Student: This site on an RNA polymerase sigma factor from Eubacteriales is mostly helical, with aromatic and aliphatic side chains lying beside charged ones. How can a nanobody cover the greasy parts without burying a charge unpartnered?

The target: MSEEIENITYFSKTDLLHEIILDEEKNALWNALRKLSDKKREVILLQYFAGFDQRKIAAVLQITPENVRILSYRAKKELKKLLGGERKL

The starting nanobody: EVQLVESGGGLVQPGGSLRLSCAASDYTGSLAIIGWYRQAPGKGREFVAAILRTGLTVYADSVKGRFTISRDNSKNTVYLQMNSLRAEDTAVYYCAAVDLSSLSKIYWGQGTQVTVSS

Modelled complex:
């Protein structure tokens, strides 16, 4: 069986994000986030951790909403490759 | 392991101020983001404010201009200065942080009650 560290994300007992981090795909997502560039990681964190829409992310990062869309797309594409590469198929 | 320790909650009148603190004790890694959520009775937990590893600060629209998040440069301590408090700010405030230097672990504080009442 896989080692617990690779397959389990640690949580506090009353953790708000518990449901999105419990399963193996979500743990692999967090590991892939470490490999993204700072800008792509920031877009993903603002989108999913803070819950911001593209216009608010654009204002915060001082870029255009179109650039946010592109960065988000590229970040998700990189995450998909990294997650696919971590699977043993 | 790393604990997030919150302080500064309490009872305050409308228009008043409070300052919350969140300290990460025994922590030697790098946090990708640290910030605050809140949960009012009968409602879902909502984002309040955060500061990213790069120093970027972000706020929910409902608190922008009234709340200020800051970080102590010498320690892993984050402050939430809450001004012009309103009854709708009444909630349990939770410190939360993401560490991407180990296993993408999420740390949560125990929560601190903020009550805005006449």
């Amino acid at each position: 069986m896989s080692e617990e560290i690779e397959n389990i994300t640690y949580f506090s007992k009353t953790d708000l994000l518990h449901e999105i981090i419990l399963d193996e795909e979500k743990n692999a997502l967090w590991n892939a986030l470490r490999k993204l560039s700072d800008k792509k990681r920031e877009v993903i964190l603002l989108q999913y951790f803070a819950g911001f829409d593209q216009r608010k992310i654009a204002a915060v990062l001082q870029i255009t909403p179109e650039n946010v869309r592109i960065l988000s797309y590229r970040a998700k594409k990189e995450l998909k490759k990294l997650l696919g590469g971590e699977r043993k198929l | 392991e790393v604990q997030l320790v919150e302080s500064g909650g309490g009872l305050v009148q409308p228009g008043g101020s409070l300052r919350l603190s969140c300290a990460a004790s025994d922590y030697t890694g790098s946090l990708a983001i640290i910030g605050w959520y809140r949960q009012a009775p009968g409602k879902g937990r909502e984002f309040v404010a955060a500061i990213l590893r790069t120093g970027l600060t972000v706020y929910a629209d409902s608190v922008k201009g009234r709340f200020t998040i800051s970080r102590d440069n010498s320690k892993n301590t984050v402050y939430l200065q809450m001004n012009s408090l309103r009854a709708e700010d009444t909630a349990v405030y939770y410190c939360a942080a993401v560490d991407l230097s180990s296993l993408s672990k999420i740390y949560w504080g125990q929560g601190t009650q903020v009550t805005v009442s006449s």

Tutor: Every structure and outcome here is a computational prediction, with nothing measured at the bench. Numbering runs sequentially along each chain, without an antibody scheme.

At the start, binder Ile33, Tyr37, Ala96 and Val98 gather around target Phe49, and binder Leu100 lies against target Trp30. CDR2 covers target Leu46, Phe52 and Val60. Binder Thr54 hydrogen-bonds to target Glu42, while binder Arg53 and Asp61 form salt bridges with target Asp38 and Lys56, respectively. This design is our initial template.

Student: What does proline in place of the binder's Ser104 do?

Tutor: Computed binding goes up sharply, and this variant becomes the template. The CDR3 serine has no steady contact, whereas proline rests against target Lys26, Asn27 and Trp30. The pose shifts, and binder Leu100 gains target Leu33 and a backbone hydrogen bond to target Arg34. Proline may both stiffen the loop and supply a nonpolar surface.

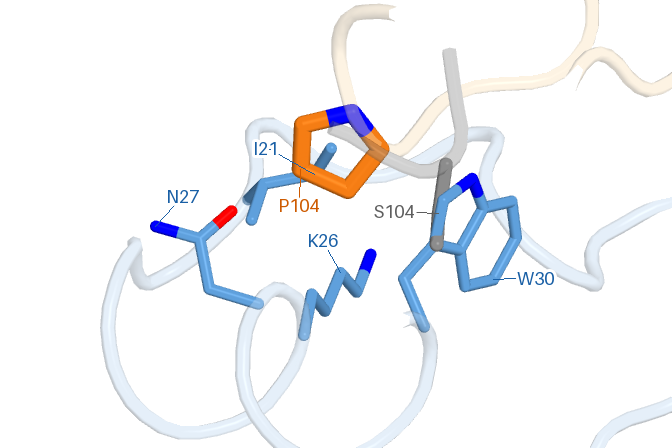
Proline in place of Ser104 near target Lys26, Asn27 and Trp30, with the old side chain gray, the new one orange and target residues blue. These views use one predicted model apiece and draw its polar contacts as dashes; a bond that most other predictions lack is treated as absent in the text.

Student: How about arginine in place of Leu100, glycine in place of Pro104 and arginine in place of Lys105?

Tutor: Together they are predicted to be very damaging, and no reliable pose emerges. Losing the leucine and proline removes nonpolar cover from target Trp30, and arginine brings positive charge toward target Arg34. Either could contribute.

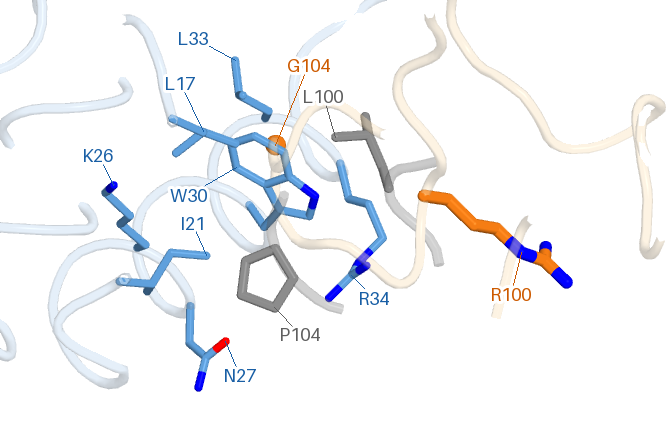
Arginine in place of Leu100 and glycine in place of Pro104, with target Trp30, Leu33 and Arg34.

Student: And valine in place of Thr54, lysine in place of Ser102 and isoleucine in place of Pro104?

Tutor: Computed binding drops steeply. In CDR2, valine lacks the hydroxyl that bonds to target Glu42. In CDR3, lysine finds no steady partner, and isoleucine keeps target Trp30 but loses Lys26 and Asn27. The blame cannot be apportioned.

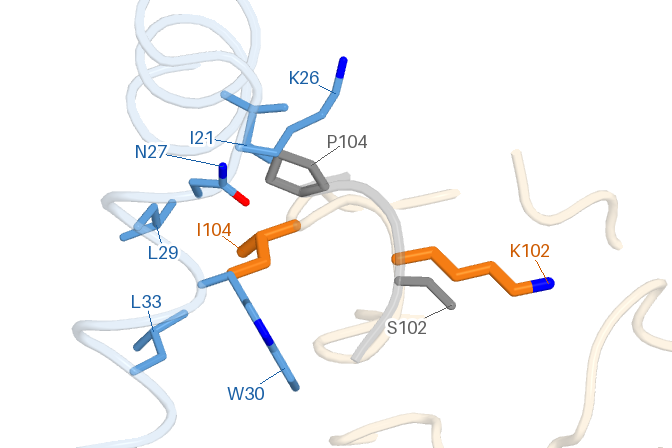
Isoleucine in place of Pro104 and lysine in place of Ser102, with target Lys26, Asn27 and Trp30.

Student: What about tyrosine in place of Leu100, threonine in place of Ser101 and glycine in place of Ser102?

Tutor: This set is computed to be highly unfavorable. Tyrosine hydrogen-bonds to target Arg41 but gives up Trp30, Leu33 and the backbone bond to Arg34, plausibly a poor exchange. The other two positions lose their faint contacts.

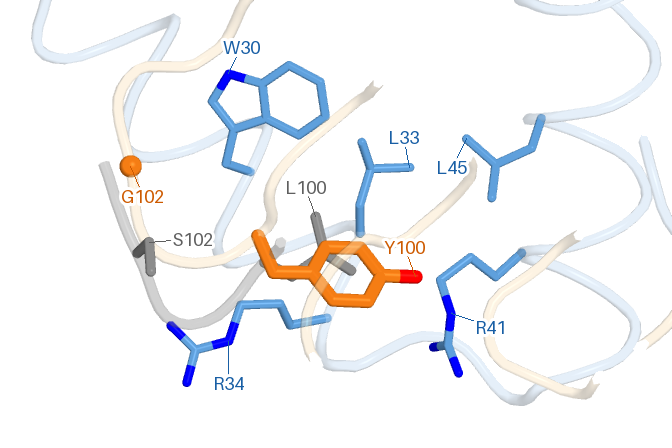
Tyrosine in place of Leu100 and glycine in place of Ser102, with target Trp30, Arg34 and Arg41.

Student: Suppose we take leucine in place of Ile33, asparagine in place of Pro104 and tyrosine in place of Lys105?

Tutor: That is predicted to impair binding severely. In CDR1, isoleucine contacts target Leu45 and Phe49, while leucine only grazes Phe49. Asparagine loses the proline's contacts. Tyrosine reaches target Asn27 and Trp30 and hydrogen-bonds to Asn31, and binder Ile106 gains Trp30, apparently without compensating.

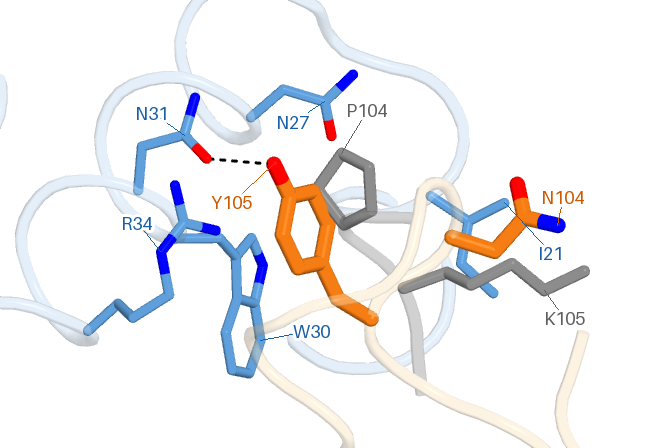
Tyrosine in place of Lys105 and asparagine in place of Pro104, with target Asn27, Trp30 and Asn31.

Student: What happens with serine in place of Thr54 alone?

Tutor: It is predicted to be tolerated, leaving the template unchanged. Serine keeps the hydrogen bond to target Glu42, though the pose shifts and binder Arg53 loses its salt bridge to target Asp38. Threonine's methyl group seems dispensable.

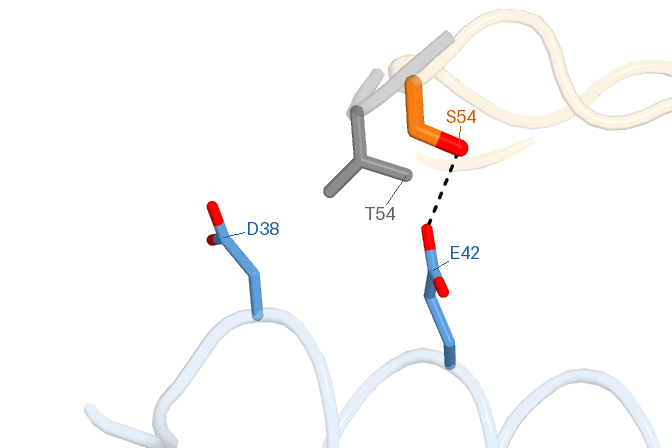
Serine in place of Thr54, with target Asp38 and Glu42.

Student: And valine in place of Leu52, leucine in place of Ser101 and serine in place of Lys105?

Tutor: Computed binding falls a long way. The shorter valine in CDR2 scarcely reaches target Glu42, and the new leucine only brushes target Arg34. Serine meets target Trp30, but binder Pro104 loses target Lys26. Reduced packing may contribute.

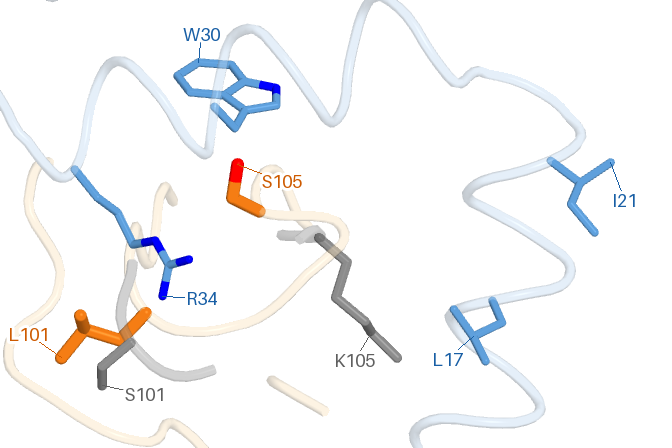
Serine in place of Lys105 and leucine in place of Ser101, with target Ile21, Trp30 and Arg34.

Student: How does leucine in place of Ile33 fare with tryptophan in place of Ala96 and proline in place of Leu103?

Tutor: The trio is predicted to be severely damaging, with no dependable pose. Binder Ile33 and Ala96 both border target Phe49, where tryptophan may not fit. Another proline could also distort CDR3 beside target Trp30.

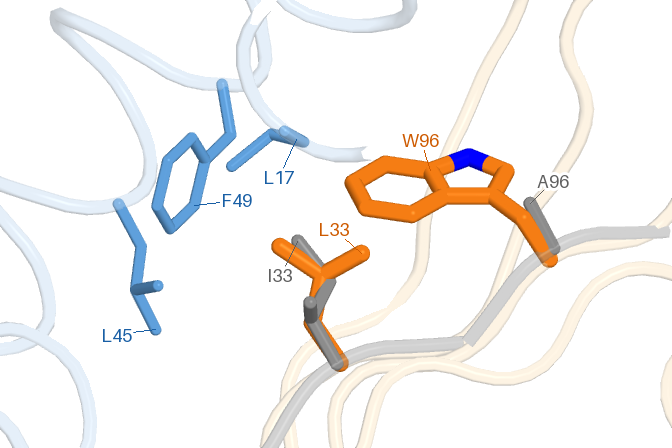
Leucine in place of Ile33 and tryptophan in place of Ala96, with target Leu45 and Phe49.

Student: What about just tryptophan in place of Leu100?

Tutor: Computed binding goes down. Tryptophan keeps target Trp30 and Leu33 and adds Arg41 and Leu45, but loses Arg34 and its backbone bond. As the pose shifts, binder Val98 leaves target Trp30 and binder Pro104 leaves target Lys26. The large ring seems to win contacts at its neighbors' expense.

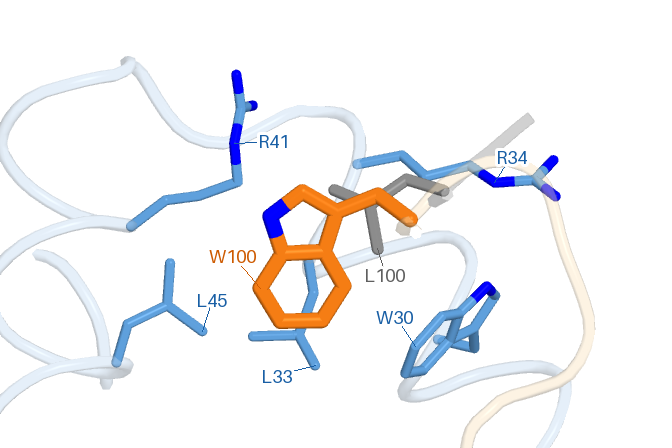
Tryptophan in place of Leu100, with target Trp30, Leu33, Arg41 and Leu45.

Student: And leucine in place of Ile106?

Tutor: Computed binding holds steady, so the template stays. This CDR3 position trades target Leu17 for Trp30 and Phe49, while binder Pro104 loses target Lys26. The gains and losses apparently cancel.

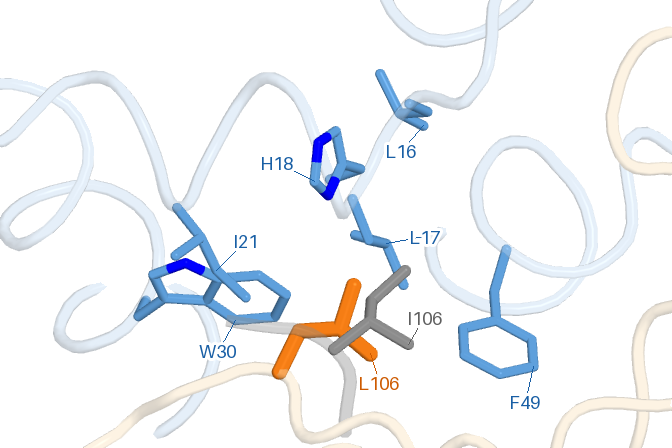
Leucine in place of Ile106, with target Leu17, Trp30 and Phe49.

Student: What comes of tyrosine in place of Leu56, lysine in place of Leu100 and asparagine in place of Ile106?

Tutor: They are computed to be strongly unfavorable, and the pose is uncertain. The original side chains make nonpolar contacts with target Val60, Trp30 and Leu17, respectively. More polar replacements may be costly to bury, and lysine could be repelled by target Arg34.

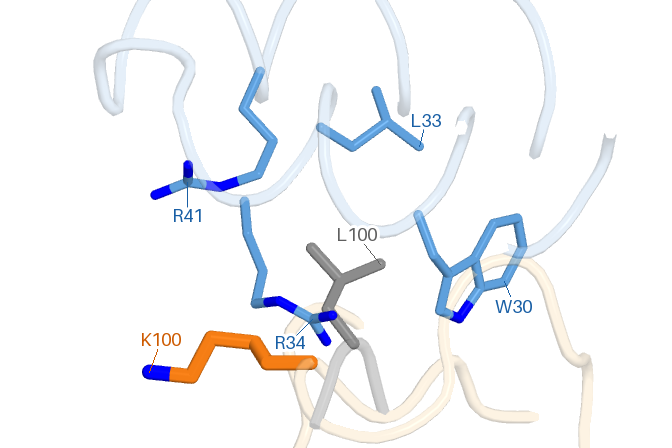
Lysine in place of Leu100, with target Trp30, Leu33, Arg34 and Arg41.

Student: And valine in place of Leu52, leucine in place of Thr54 and threonine in place of Val98?

Tutor: These are predicted to impair binding greatly, leaving no trustworthy pose. The CDR2 substitutions shorten one neighbor of target Glu42 and strip the other of its hydroxyl. Threonine adds polarity where valine touches target Trp30 and Phe49. Any of these might matter.

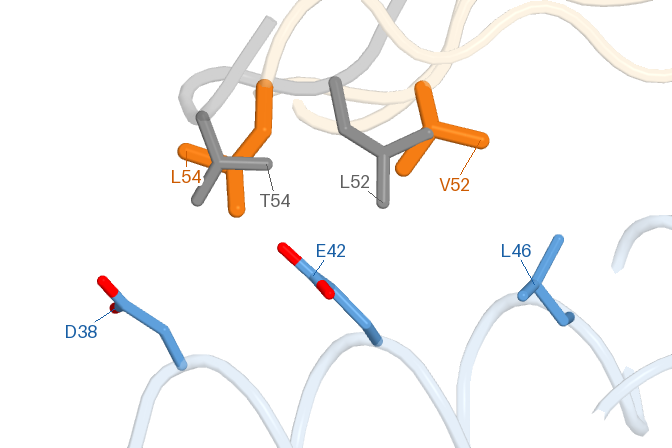
Valine in place of Leu52 and leucine in place of Thr54, with target Asp38, Glu42 and Leu46.

Student: How about threonine in place of Ser101, glycine in place of Lys105 and leucine in place of Ile106?

Tutor: The combination is predicted to improve binding and becomes the template. Threonine makes a backbone hydrogen bond to target Arg34, glycine skims Trp30, and leucine spans Leu17, Trp30 and Phe49. Binder Leu100 gains target Arg41, and binder Pro104 exchanges target Lys26 for Arg34. Since the leucine alone is neutral, the gain presumably needs at least one of its companions.

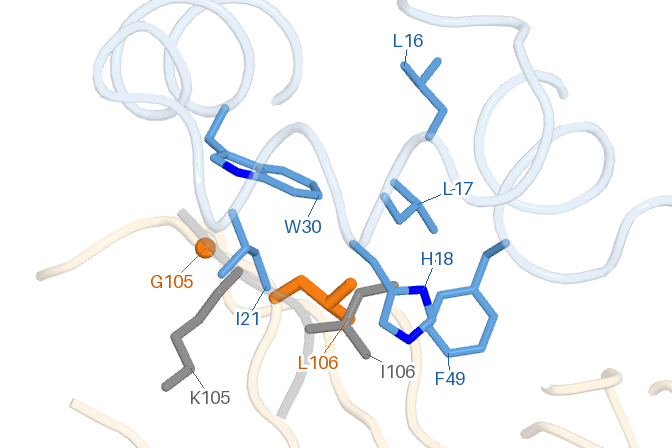
Leucine in place of Ile106 and glycine in place of Lys105, with target Leu17, Trp30 and Phe49.

Student: What about phenylalanine in place of Leu31, serine in place of Thr54 and isoleucine in place of Val98?

Tutor: This is predicted to be advantageous, and all three enter the template. Serine hydrogen-bonds to target Glu42, which threonine only grazes in the preceding template. Isoleucine keeps target Trp30 and Phe49, perhaps filling the space better. Neither side chain at CDR1 position 31 has a steady contact. Meanwhile, binder Arg53 loses its salt bridge, and binder Thr101 and Pro104 let go of target Arg34, so the contacts only partly explain the gain.

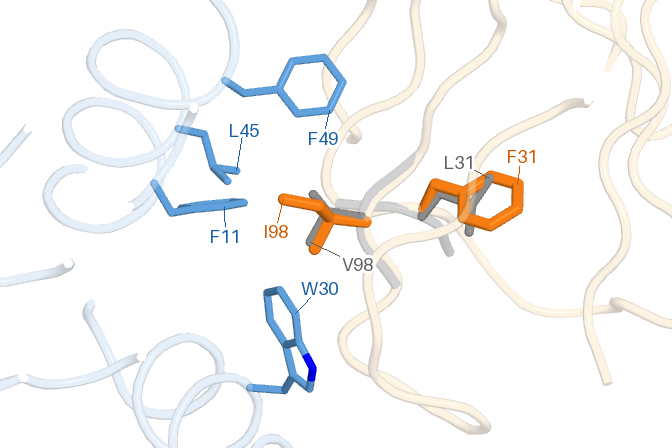
Isoleucine in place of Val98 and phenylalanine in place of Leu31, with target Trp30, Leu45 and Phe49.

Student: And asparagine in place of Leu52, serine in place of Arg53 and alanine in place of Leu100?

Tutor: Computed binding plunges, and no convincing pose remains. Serine should relieve repulsion from target Arg41, but asparagine replaces a nonpolar neighbor of Glu42. Alanine is probably too short to cover target Trp30, Leu33, Arg34 and Arg41 as leucine does.

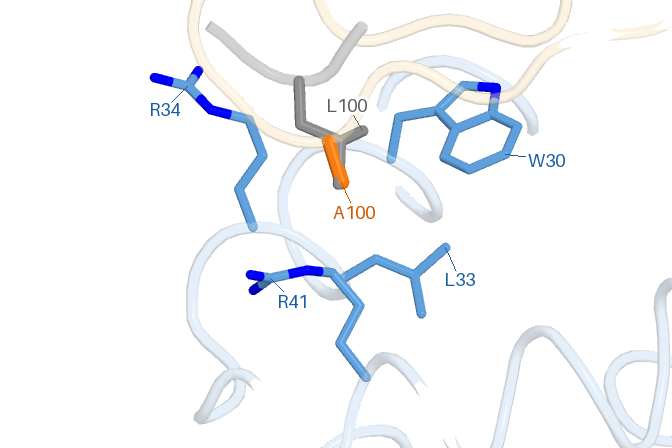
Alanine in place of Leu100, with target Trp30, Leu33, Arg34 and Arg41.

Student: What does serine in place of Tyr59 do?

Tutor: Computed binding is essentially unchanged, and we keep the template. This CDR2 residue bonds to target Lys56 through its backbone, which serine does too.

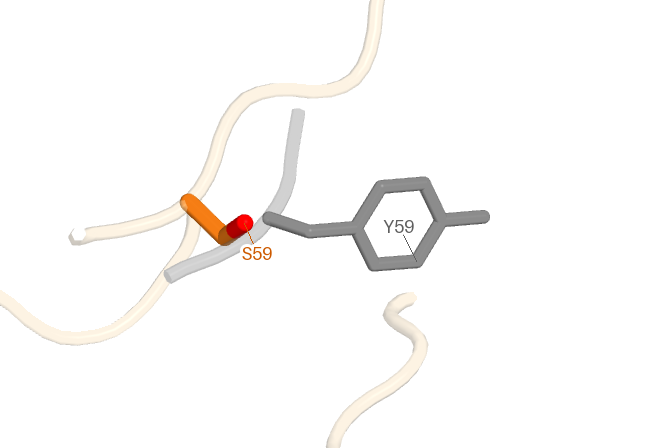
Serine in place of Tyr59, with no target residue close enough to be drawn.

Student: And arginine in place of Tyr59, asparagine in place of Pro104 and valine in place of Leu106?

Tutor: The variant is computed to be very unfavorable. Arginine preserves the bond to target Lys56, asparagine swaps proline's packing for a backbone bond to Trp30, and valine touches Ile21 and Trp30. The pose shifts, perhaps from a looser loop, but the contacts offer no clear cause.

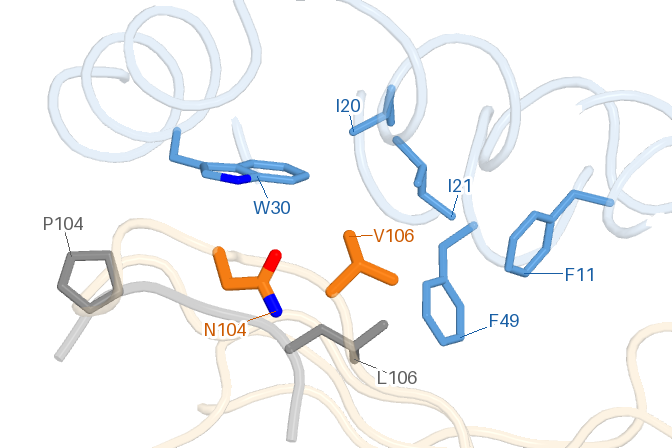
Valine in place of Leu106 and asparagine in place of Pro104, with target Ile21 and Trp30.

Student: How about tyrosine in place of Leu56 by itself?

Tutor: It is predicted to impair binding. Tyrosine keeps target Val60 and adds Leu61, but the pose shifts and binder Tyr59 loses its backbone bond to target Lys56. The extra bulk may displace CDR2.

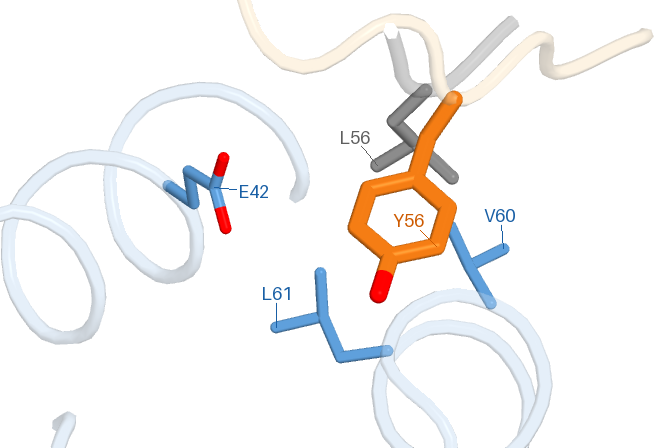
Tyrosine in place of Leu56, with target Glu42, Val60 and Leu61.

Student: And alanine in place of Gly35, arginine in place of Tyr59 and phenylalanine in place of Leu100?

Tutor: They are predicted to be highly damaging, with no credible pose. Alanine may crowd target Phe49, arginine adds positive charge near Lys56, and phenylalanine may fit poorly beside Trp30.

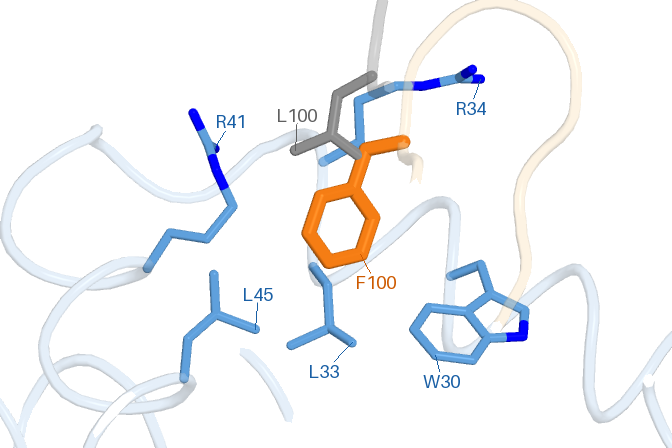
Phenylalanine in place of Leu100, with target Trp30, Leu33, Arg34 and Arg41.

Student: Which design comes out best?

Tutor: The template carrying Phe31, Ser54, Ile98, Thr101, Pro104, Gly105 and Leu106. Its computed binding is far above the start's, and its interface is confidently predicted.

Its sequence: EVQLVESGGGLVQPGGSLRLSCAASDYTGSFAIIGWYRQAPGKGREFVAAILRSGLTVYADSVKGRFTISRDNSKNTVYLQMNSLRAEDTAVYYCAAIDLTSLPGLYWGQGTQVTVSS

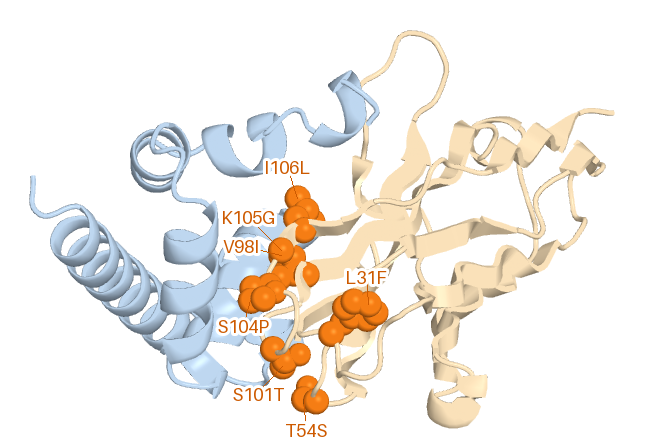
The final complex, with the target pale blue, the binder pale orange and side chains that differ from the start as orange spheres.

Student: So what does this target want from a binder?

Tutor: The predictions favor close nonpolar cover for its aromatic residues. Binder Ile33, Tyr37, Phe47, Ala50, Ala96 and Ile98 surround target Phe49, while binder Ile98, Leu100, Pro104 and Leu106 cover target Trp30. Proline at 104 gives the clearest single gain, and every variant replacing it or Leu100 fares worse, though most carry other substitutions.

In CDR2, they favor aliphatic Leu52, Leu56 and Val58, and a small hydroxyl side chain at 54 for target Glu42. Target Lys56 pairs with binder Asp61 and the backbone at 59, where serine serves as well as tyrosine.

They disfavor tryptophan at binder position 100 and tyrosine at 56, even though both reach additional target residues. Less certainly, they argue against putting charge or polarity into the nonpolar contacts.